Substitutions in an antibody Fv against a bacterial IrrE N-terminal-like domain-containing protein

The target, an IrrE N-terminal-like domain-containing protein: MTTKSIISAALKLRREYGNIYNLIRDKGIILKYVDLDSSIRGLSVDNVIFINSSISSFEKEFVIAHEVGHYEFHDDSIRQFSKIEAFKGSREETQANLFATIFLQAKYKDCDNNDEIQKIINYVWCNYLNFK

The starting Fv, with heavy (H:) and light (L:) chains each numbered sequentially: VH: QVQLVQSGAEVKKPGSSVKVSCKASGGSFSYSTFHWVRQAPGQGLEYLGYIFPMFGFSNYNEKFKGRVTITADKSTSTAYMELSSLRSEDTAVYYCARHDLDSSRGSLEYWGQGTMVTVSS VL: DVVMTQSPLSLPVTLGQPASISCRSSQSLVRSILTIWLYWFQQRPGQSPRRLIYKGSNRDSGVPDRFSGSGSGTDFTLKISRVEAEDVGVYYCMQSVGGIRTFGQGTKLEIK

A model of the two together, with the target as the first chain:
Amino acid sequence: MTTKSIISAALKLRREYGNIYNLIRDKGIILKYVDLDSSIRGLSVDNVIFINSSISSFEKEFVIAHEVGHYEFHDDSIRQFSKIEAFKGSREETQANLFATIFLQAKYKDCDNNDEIQKIINYVWCNYLNFK
Amino acid sequence: QVQLVQSGAEVKKPGSSVKVSCKASGGSFSYSTFHWVRQAPGQGLEYLGYIFPMFGFSNYNEKFKGRVTITADKSTSTAYMELSSLRSEDTAVYYCARHDLDSSRGSLEYWGQGTMVTVSS
Amino acid sequence: DVVMTQSPLSLPVTLGQPASISCRSSQSLVRSILTIWLYWFQQRPGQSPRRLIYKGSNRDSGVPDRFSGSGSGTDFTLKISRVEAEDVGVYYCMQSVGGIRTFGQGTKLEIK
Repeated sequence: MTTKSIISAALKLRREYGNIYNLIRDKGIILKYVDLDSSIRGLSVDNVIFINSSISSFEKEFVIAHEVGHYEFHDDSIRQFSKIEAFKGSREETQANLFATIFLQAKYKDCDNNDEIQKIINYVWCNYLNFK
Repeated sequence: QVQLVQSGAEVKKPGSSVKVSCKASGGSFSYSTFHWVRQAPGQGLEYLGYIFPMFGFSNYNEKFKGRVTITADKSTSTAYMELSSLRSEDTAVYYCARHDLDSSRGSLEYWGQGTMVTVSS
Repeated sequence: DVVMTQSPLSLPVTLGQPASISCRSSQSLVRSILTIWLYWFQQRPGQSPRRLIYKGSNRDSGVPDRFSGSGSGTDFTLKISRVEAEDVGVYYCMQSVGGIRTFGQGTKLEIK
């Protein structure tokens, strides 16, 4: 699965559904908030997205969109969206970050060290979107 | 080796309940989903629902919501399906099936041997 | 609910000849460009179902290469290039695009 095909699919889904909450409702995705280890943002199993209840409202939409990326593009394997890079930049985690960045129309911007989600968005721009 | 061993055949009266067990061995019980499927005599397969034992999360076919309860006991690596208010139409072989979430192969890879439940007055 | 419709429901085949089973869904079984959420199962007489094909076209371990799955969107096919005696049984398609799986009615394959 190529970077171009992920971008194209994310743009198509954005046009079709408008926002991530319309998408999850219309696709029958179940959203559940659970207590997870503080290093884990969320995970997806089957048609259920589990979001760590500790996730701030600022991060929530990106974390949900990341897990939707797994729903749309990846197999049934369990995946964790970790706050630390415990996965060595796994291809599937990177693809989920690319999907979320494009679907949410997130932009590159300067950020402080505490904005971990913006760092992820910036990484996607620099490495997959040919940021200039 | 992944194995699913189910409890023995049962004969039940209408209006009663049945609880079928499915003991799993091999793989990770918590990193799996356990699914229940039934087959009435001479009929096709009908899906009941599943459980994700890690969070005790169950999802049910709407047709059986209110009558079916799917649970798991992590300490014994056993999934359970309980069907209440039994009718003669519930006479079927009940299968458990397993999806290992640490695998890319997807749904219903491993199946138990089946449990015959007969509902008769 | 996603309705799965198989045809034929009964399939007598001469030993060594090809067989083809059709499955149609009431909704697309593709979430995105990659994954097809369709599965094929074989149930031999007196046995539990056995998965043959996962995610549209992938053969499970130990499944002979004479079995192949194909299709897209809402129309899918299981093919057996040369039917053997051990292939007798009922074949089911199943979708898992939603959280609740649904099966086709089954196709009974018999040697004539």

Every structure and outcome here is a computed prediction that no experiment has confirmed.

1. Does combining H:Thr33 to Tyr, H:Leu101 to Gln and L:Lys55 to Arg improve predicted binding? No, it makes it far worse. In the starting design, H:Leu101 lies against target Val45 and Ile78 and forms a backbone hydrogen bond with the latter. H:Thr33 grazes target Val45, and L:Lys55 rests on target Asp75. The mutant cannot be placed reliably. A polar glutamine or bulky tyrosine may suit the surface around Val45 poorly, but the effects cannot be separated.

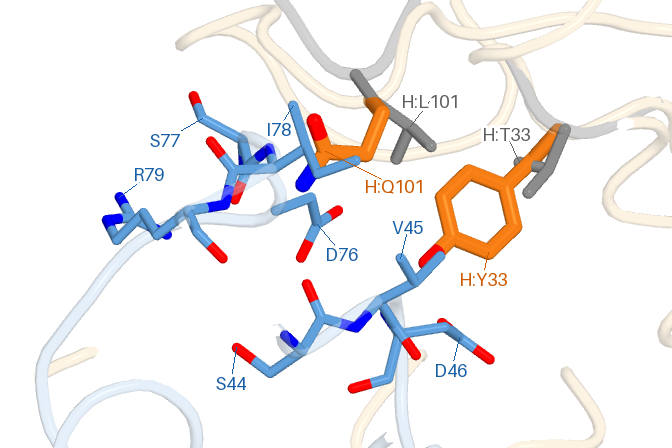
H:Leu101 to Gln and H:Thr33 to Tyr, laid onto the earlier pose near target Val45 and Ile78, with old side chains gray, new ones orange and target residues blue. Each close-up shows one of several predicted models, with close polar atoms joined by dashes; the text follows the consensus of the predictions, so the two can differ.

2. I'm deciding whether to order the mutant with H:Phe52 to Pro and L:Arg31 to His. Is it predicted to bind better or worse than the starting design? Far worse, and the model settles on no dependable arrangement. Beforehand, H:Phe52 covers target Val45 and Phe50, while L:Arg31 lies along target Tyr71 and Glu72 and hydrogen-bonds to the Tyr71 backbone. Proline lacks the aromatic surface and histidine the reach, so either could be responsible.

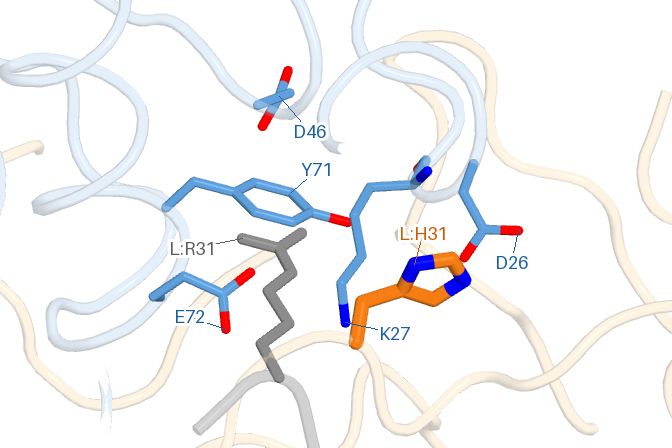
L:Arg31 to His, with target Tyr71 and Glu72.

3. Rate H:Phe55 to Val with L:Gly98 to Gln: helps, hurts, or neutral? It helps predicted binding, and both substitutions carry forward. In CDR-H2, H:Phe55 spans target Val34, Leu36, Leu43 and Phe50, whereas valine keeps only Phe50. L:Gln98 brushes target Lys27 and Gly28, where glycine had no lasting contact. These contacts do not readily explain the gain, though they suggest that a large ring is unnecessary at H:55.

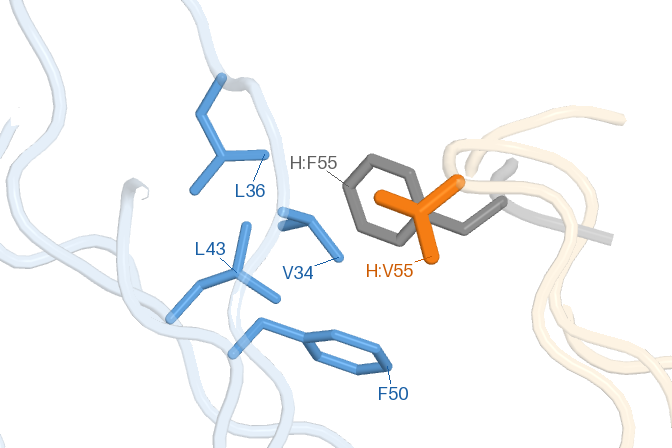
H:Phe55 to Val, with target Val34, Leu36, Leu43 and Phe50.

4. Is the mutant with H:Ser104 to Val and L:Gly99 to Glu a stronger predicted binder than the best design so far? No, much weaker. Both original residues only skim the target. Valine now rests on target Ser77, and glutamate forms a salt bridge with target Lys32. However, the binder shifts, pulling H:Tyr31 off target Ile78 and H:Tyr50 off target Asp46. The new contacts apparently do not make up for that displacement.

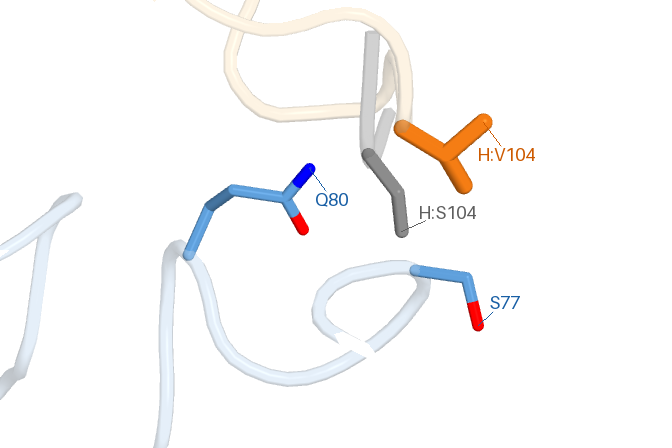
H:Ser104 to Val near target Ser77 and Gln80, with the old binder laid onto the new pose.

5. Does H:Met54 to Phe with L:Ser32 to Asn improve predicted binding? Yes, and this becomes the best design so far. Methionine only grazes target Leu43 and Ile78, while phenylalanine settles against Leu43, a plausible hydrophobic gain. L:Asn32 retains serine's hydrogen bond to target Glu72 and its contact with Phe73, but gives up the backbone pairing and packing with Glu72. The contacts point toward the phenylalanine, although neither substitution is tested alone.

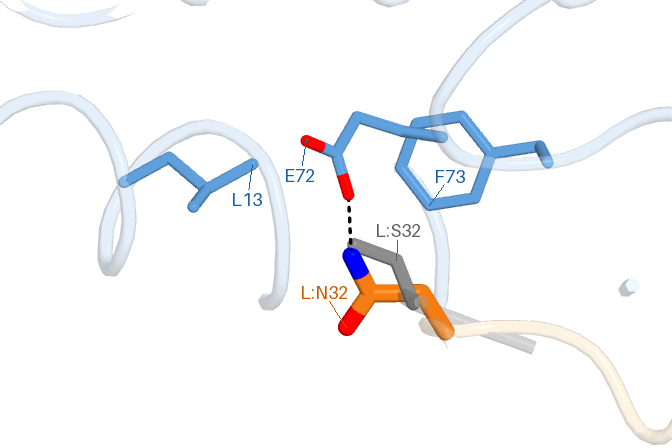
L:Ser32 to Asn, with target Leu13, Glu72 and Phe73.

6. Before ordering H:Tyr50 to Val with L:Lys55 to Val, should I expect better or worse binding? Far worse, with no trustworthy model of the complex. H:Tyr50 leans on target Asp46 and hydrogen-bonds to it, and L:Lys55 forms a salt bridge with target Asp76. Short, nonpolar valines can supply neither polar interaction, which may be the cause, but the pair does not show that either original residue is essential.

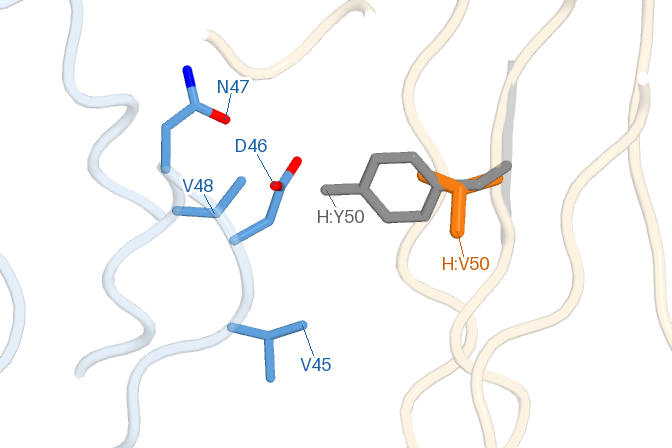
H:Tyr50 to Val, laid onto the earlier pose near target Asp46 and Asn47.

7. Rate H:Tyr31 to His, H:Tyr50 to Asn and L:Ile33 to Gly together: helps, hurts, or neutral? The set helps in the prediction, and all three are kept. H:His31 loses tyrosine's contacts with target Ile78 and Gln80, and H:Asn50 scarcely reaches target Asp46. L:Gly33 trades packing on target Phe73 and His74 for a backbone hydrogen bond with Glu72, against which L:Arg31 and L:Asn32 now also pack. Glycine may let CDR-L1 sit closer, outweighing the heavy-chain losses, though its share is unknown.

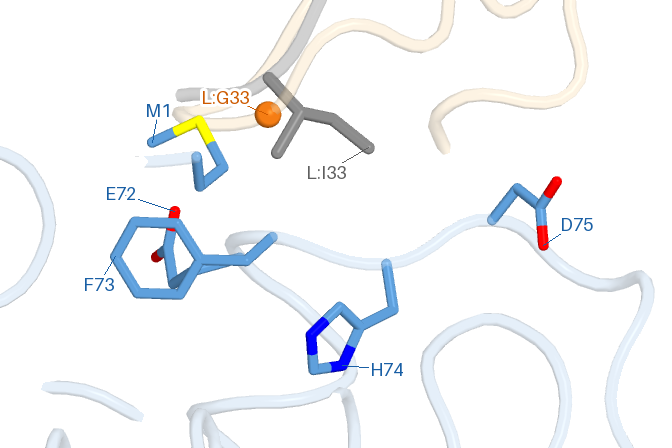
L:Ile33 to Gly, with target Glu72, Phe73 and His74.

8. Is the mutant with H:Ser104 to Asp and L:Arg31 to Pro expected to bind more strongly than the best design so far? No, far more weakly. Proline loses arginine's hydrogen bonds to target Tyr71 and its packing there, and neighboring L:Asn32 loses its hydrogen bonds to target Glu72. Meanwhile, H:Asp104 replaces a lightly touching serine with a negative charge near target Asp75. A loosened CDR-L1 and charge repulsion are both plausible causes.

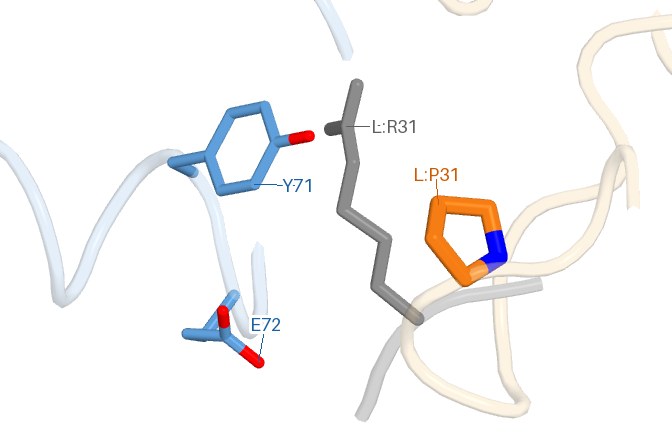
L:Arg31 to Pro, with target Tyr71 and Glu72.

9. Does H:His31 to Phe with L:Gly99 to Tyr improve modelled binding? No, it becomes far worse, and no convincing complex emerges. H:His31 has no stable target contact, and earlier designs accommodate a similar ring, tyrosine, there. Suspicion therefore falls more on L:Gly99 in CDR-L3, which sits just against target Asp46 and Asn47 and may have no room for a large side chain.

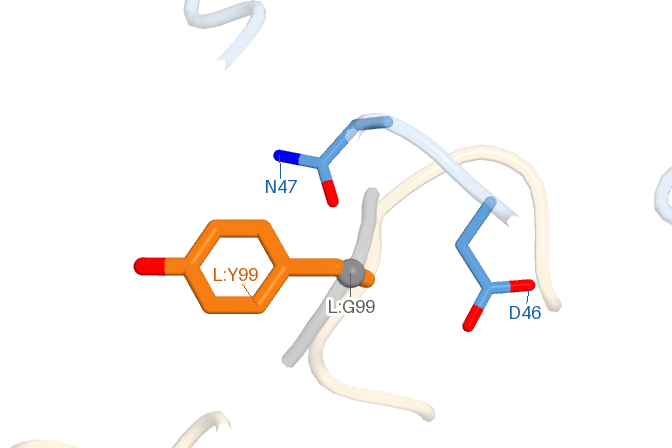
L:Gly99 to Tyr, with target Asp46 and Asn47.

10. I'm considering H:His99 to Arg, H:Ser104 to Pro and L:Trp37 to Tyr. Is predicted binding better or worse? Worse. Like histidine, arginine contacts target Asp76, and it adds a salt bridge to Asp46. Tyrosine keeps tryptophan's packing on target Asp76, loses Asp75 and hydrogen-bonds to the His74 backbone. Proline touches as lightly as serine. The contacts leave the drop largely unexplained, though a smaller ring or a stiffer CDR-H3 could contribute.

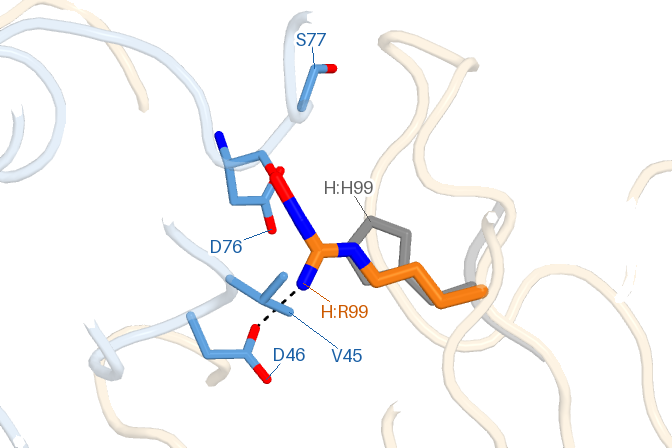
H:His99 to Arg, with target Asp46 and Asp76.

11. Rate L:Arg31 to Lys with L:Thr35 to Ser: helps, hurts, or neutral? It hurts predicted binding. Lysine still lies on target Tyr71 but lacks arginine's hydrogen bonds, and L:Asn32 loses its backbone pairing with target Glu72. Serine drops threonine's faint contact with target His74 and Asp75. Positive charge alone seems insufficient at L:31, although the serine may share the blame.

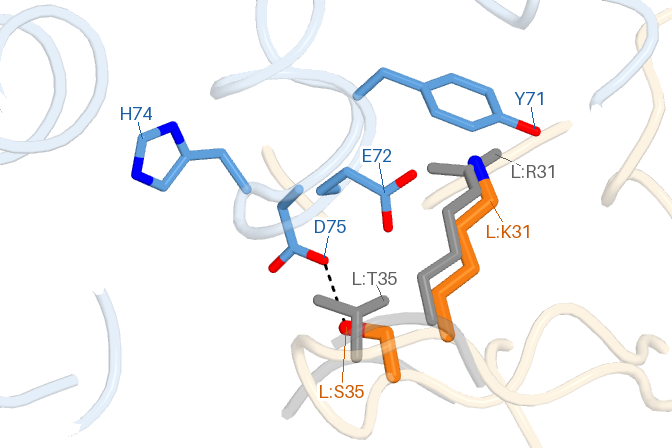
L:Arg31 to Lys and L:Thr35 to Ser, with target Tyr71, Glu72, His74 and Asp75.

12. Is the mutant with H:Ser103 to Gly and L:Thr35 to Ser a stronger predicted binder than the best design so far? No, weaker. Both positions stay at the fringe, with H:103 losing a light touch on target Ser77 and L:35 one on target His74. L:Asn32 again loses its backbone bond to target Glu72, along with its packing there. Since both L:Ser35 mutants lose that bond, threonine may help hold CDR-L1 in shape.

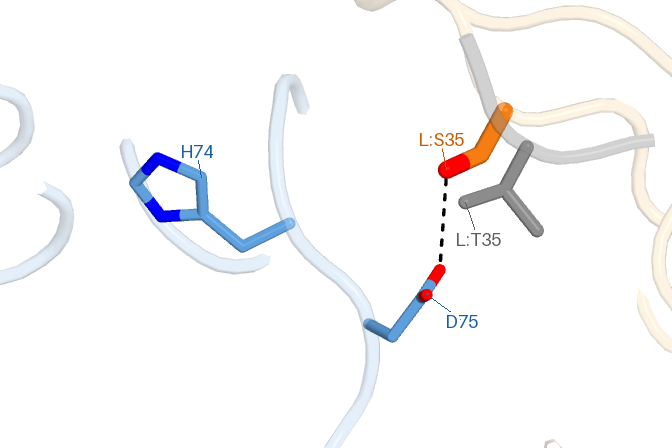
L:Thr35 to Ser, with target His74 and Asp75.

13. Does combining H:Ser103 to His, H:Ser104 to His and L:Lys55 to Asp improve predicted binding? No, it is roughly neutral, and the set is not kept. L:Asp55 forfeits lysine's salt bridges to target Asp75 and Asp76. H:His103 remains peripheral, while H:His104 gains packing on target Asp75, as does L:Asn32 on target Ala9. Either the gains offset the loss, or those salt bridges contribute little.

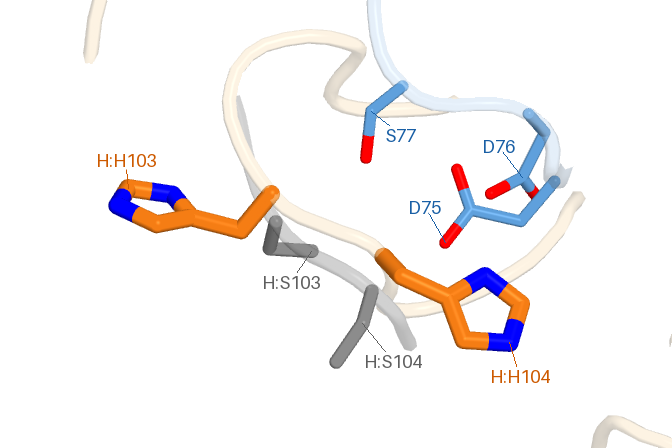
H:Ser104 to His and H:Ser103 to His, with target Asp75, Asp76 and Ser77.

14. If I order H:Asn50 to His with L:Gly99 to Asn, should I expect better or worse binding? Worse; predicted binding drops sharply. Glancing contacts become hydrogen bonds, from histidine to target Asp46 and from the new asparagine to target Asn47. Yet the binder moves, separating H:Phe52 from target Phe50, H:Phe57 from target Lys32 and H:Leu101 from target Val45. As in mutant 4, a side chain at L:99 may force the shift.

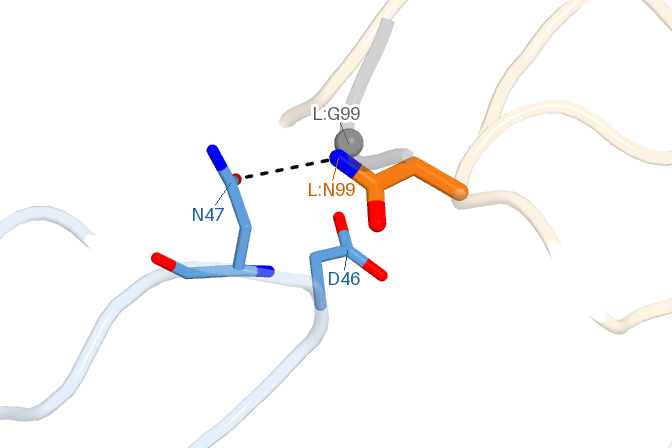
L:Gly99 to Asn, with target Asp46 and Asn47.

15. Rate H:Asn50 to Arg with H:Val55 to Tyr: helps, hurts, or neutral? It hurts computed binding. Where asparagine hardly reaches, arginine forms a salt bridge with target Asp46 and a hydrogen bond with Asn47. Tyrosine keeps valine's contact with target Phe50 and adds Leu43, which H:Phe52 loses while gaining target Val48. The contacts give no clear explanation, though larger side chains may disturb their neighbors' fit.

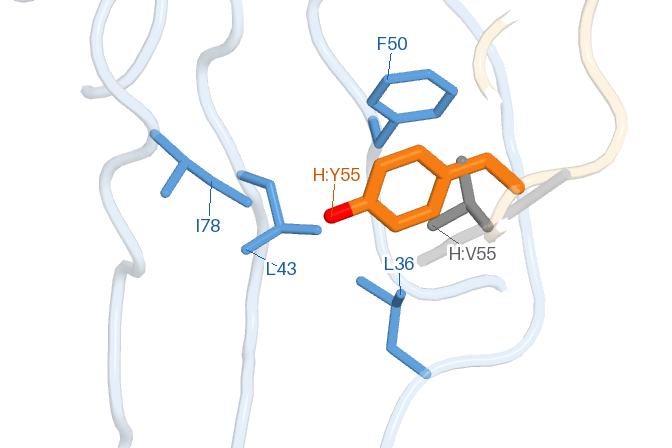
H:Val55 to Tyr, with target Leu36, Leu43, Phe50 and Ile78.

The best design overall is mutant 7, which is predicted to bind far better than the start and has a confidently modelled interface. It carries H:Tyr31 to His, H:Tyr50 to Asn, H:Met54 to Phe, H:Phe55 to Val, L:Ser32 to Asn, L:Ile33 to Gly and L:Gly98 to Gln.

Its sequence: VH: QVQLVQSGAEVKKPGSSVKVSCKASGGSFSHSTFHWVRQAPGQGLEYLGNIFPFVGFSNYNEKFKGRVTITADKSTSTAYMELSSLRSEDTAVYYCARHDLDSSRGSLEYWGQGTMVTVSS VL: DVVMTQSPLSLPVTLGQPASISCRSSQSLVRNGLTIWLYWFQQRPGQSPRRLIYKGSNRDSGVPDRFSGSGSGTDFTLKISRVEAEDVGVYYCMQSVQGIRTFGQGTKLEIK

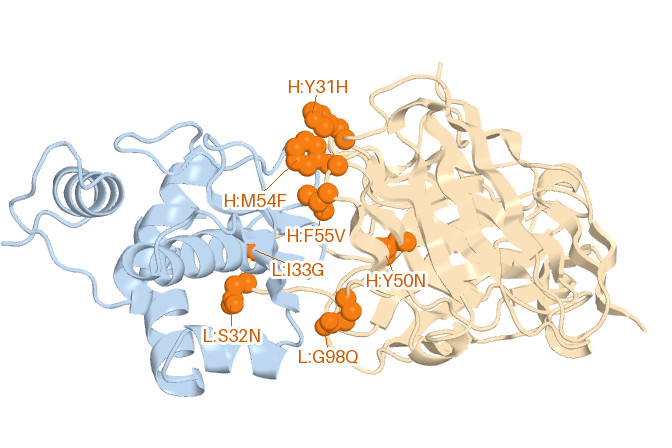
The whole final complex, with the target pale blue, the binder pale orange and side chains that differ from the start as orange spheres.

Against this target, the predictions favor hydrophobic cover for the strand surface around Leu43, Val45, Val48 and Phe50. Aromatic rings at H:52, H:54 and H:57 provide it, together with H:Leu101, while valine suffices at H:55. At the target's helix end, Tyr71 to Phe73, they favor a close, hydrogen-bonded CDR-L1 with L:Arg31, L:Asn32 and L:Gly33, probably supported by L:Thr35. L:Arg101 pairs with target Asp46, and H:His99, L:Trp37 and L:Lys55 meet the acidic loop at target Asp75 and Asp76, though the lysine is replaceable in at least one combination.

The predictions argue against replacing L:Arg31 or L:Gly99, since every mutant that does so fares worse, albeit always alongside another substitution. They also suggest avoiding negative charge at H:104 beside target Asp75, and enlarging H:Asn50 merely to reach target Asp46. An added hydrogen bond or salt bridge is not favored when it comes at the expense of the hydrophobic packing or the fit of CDR-L1.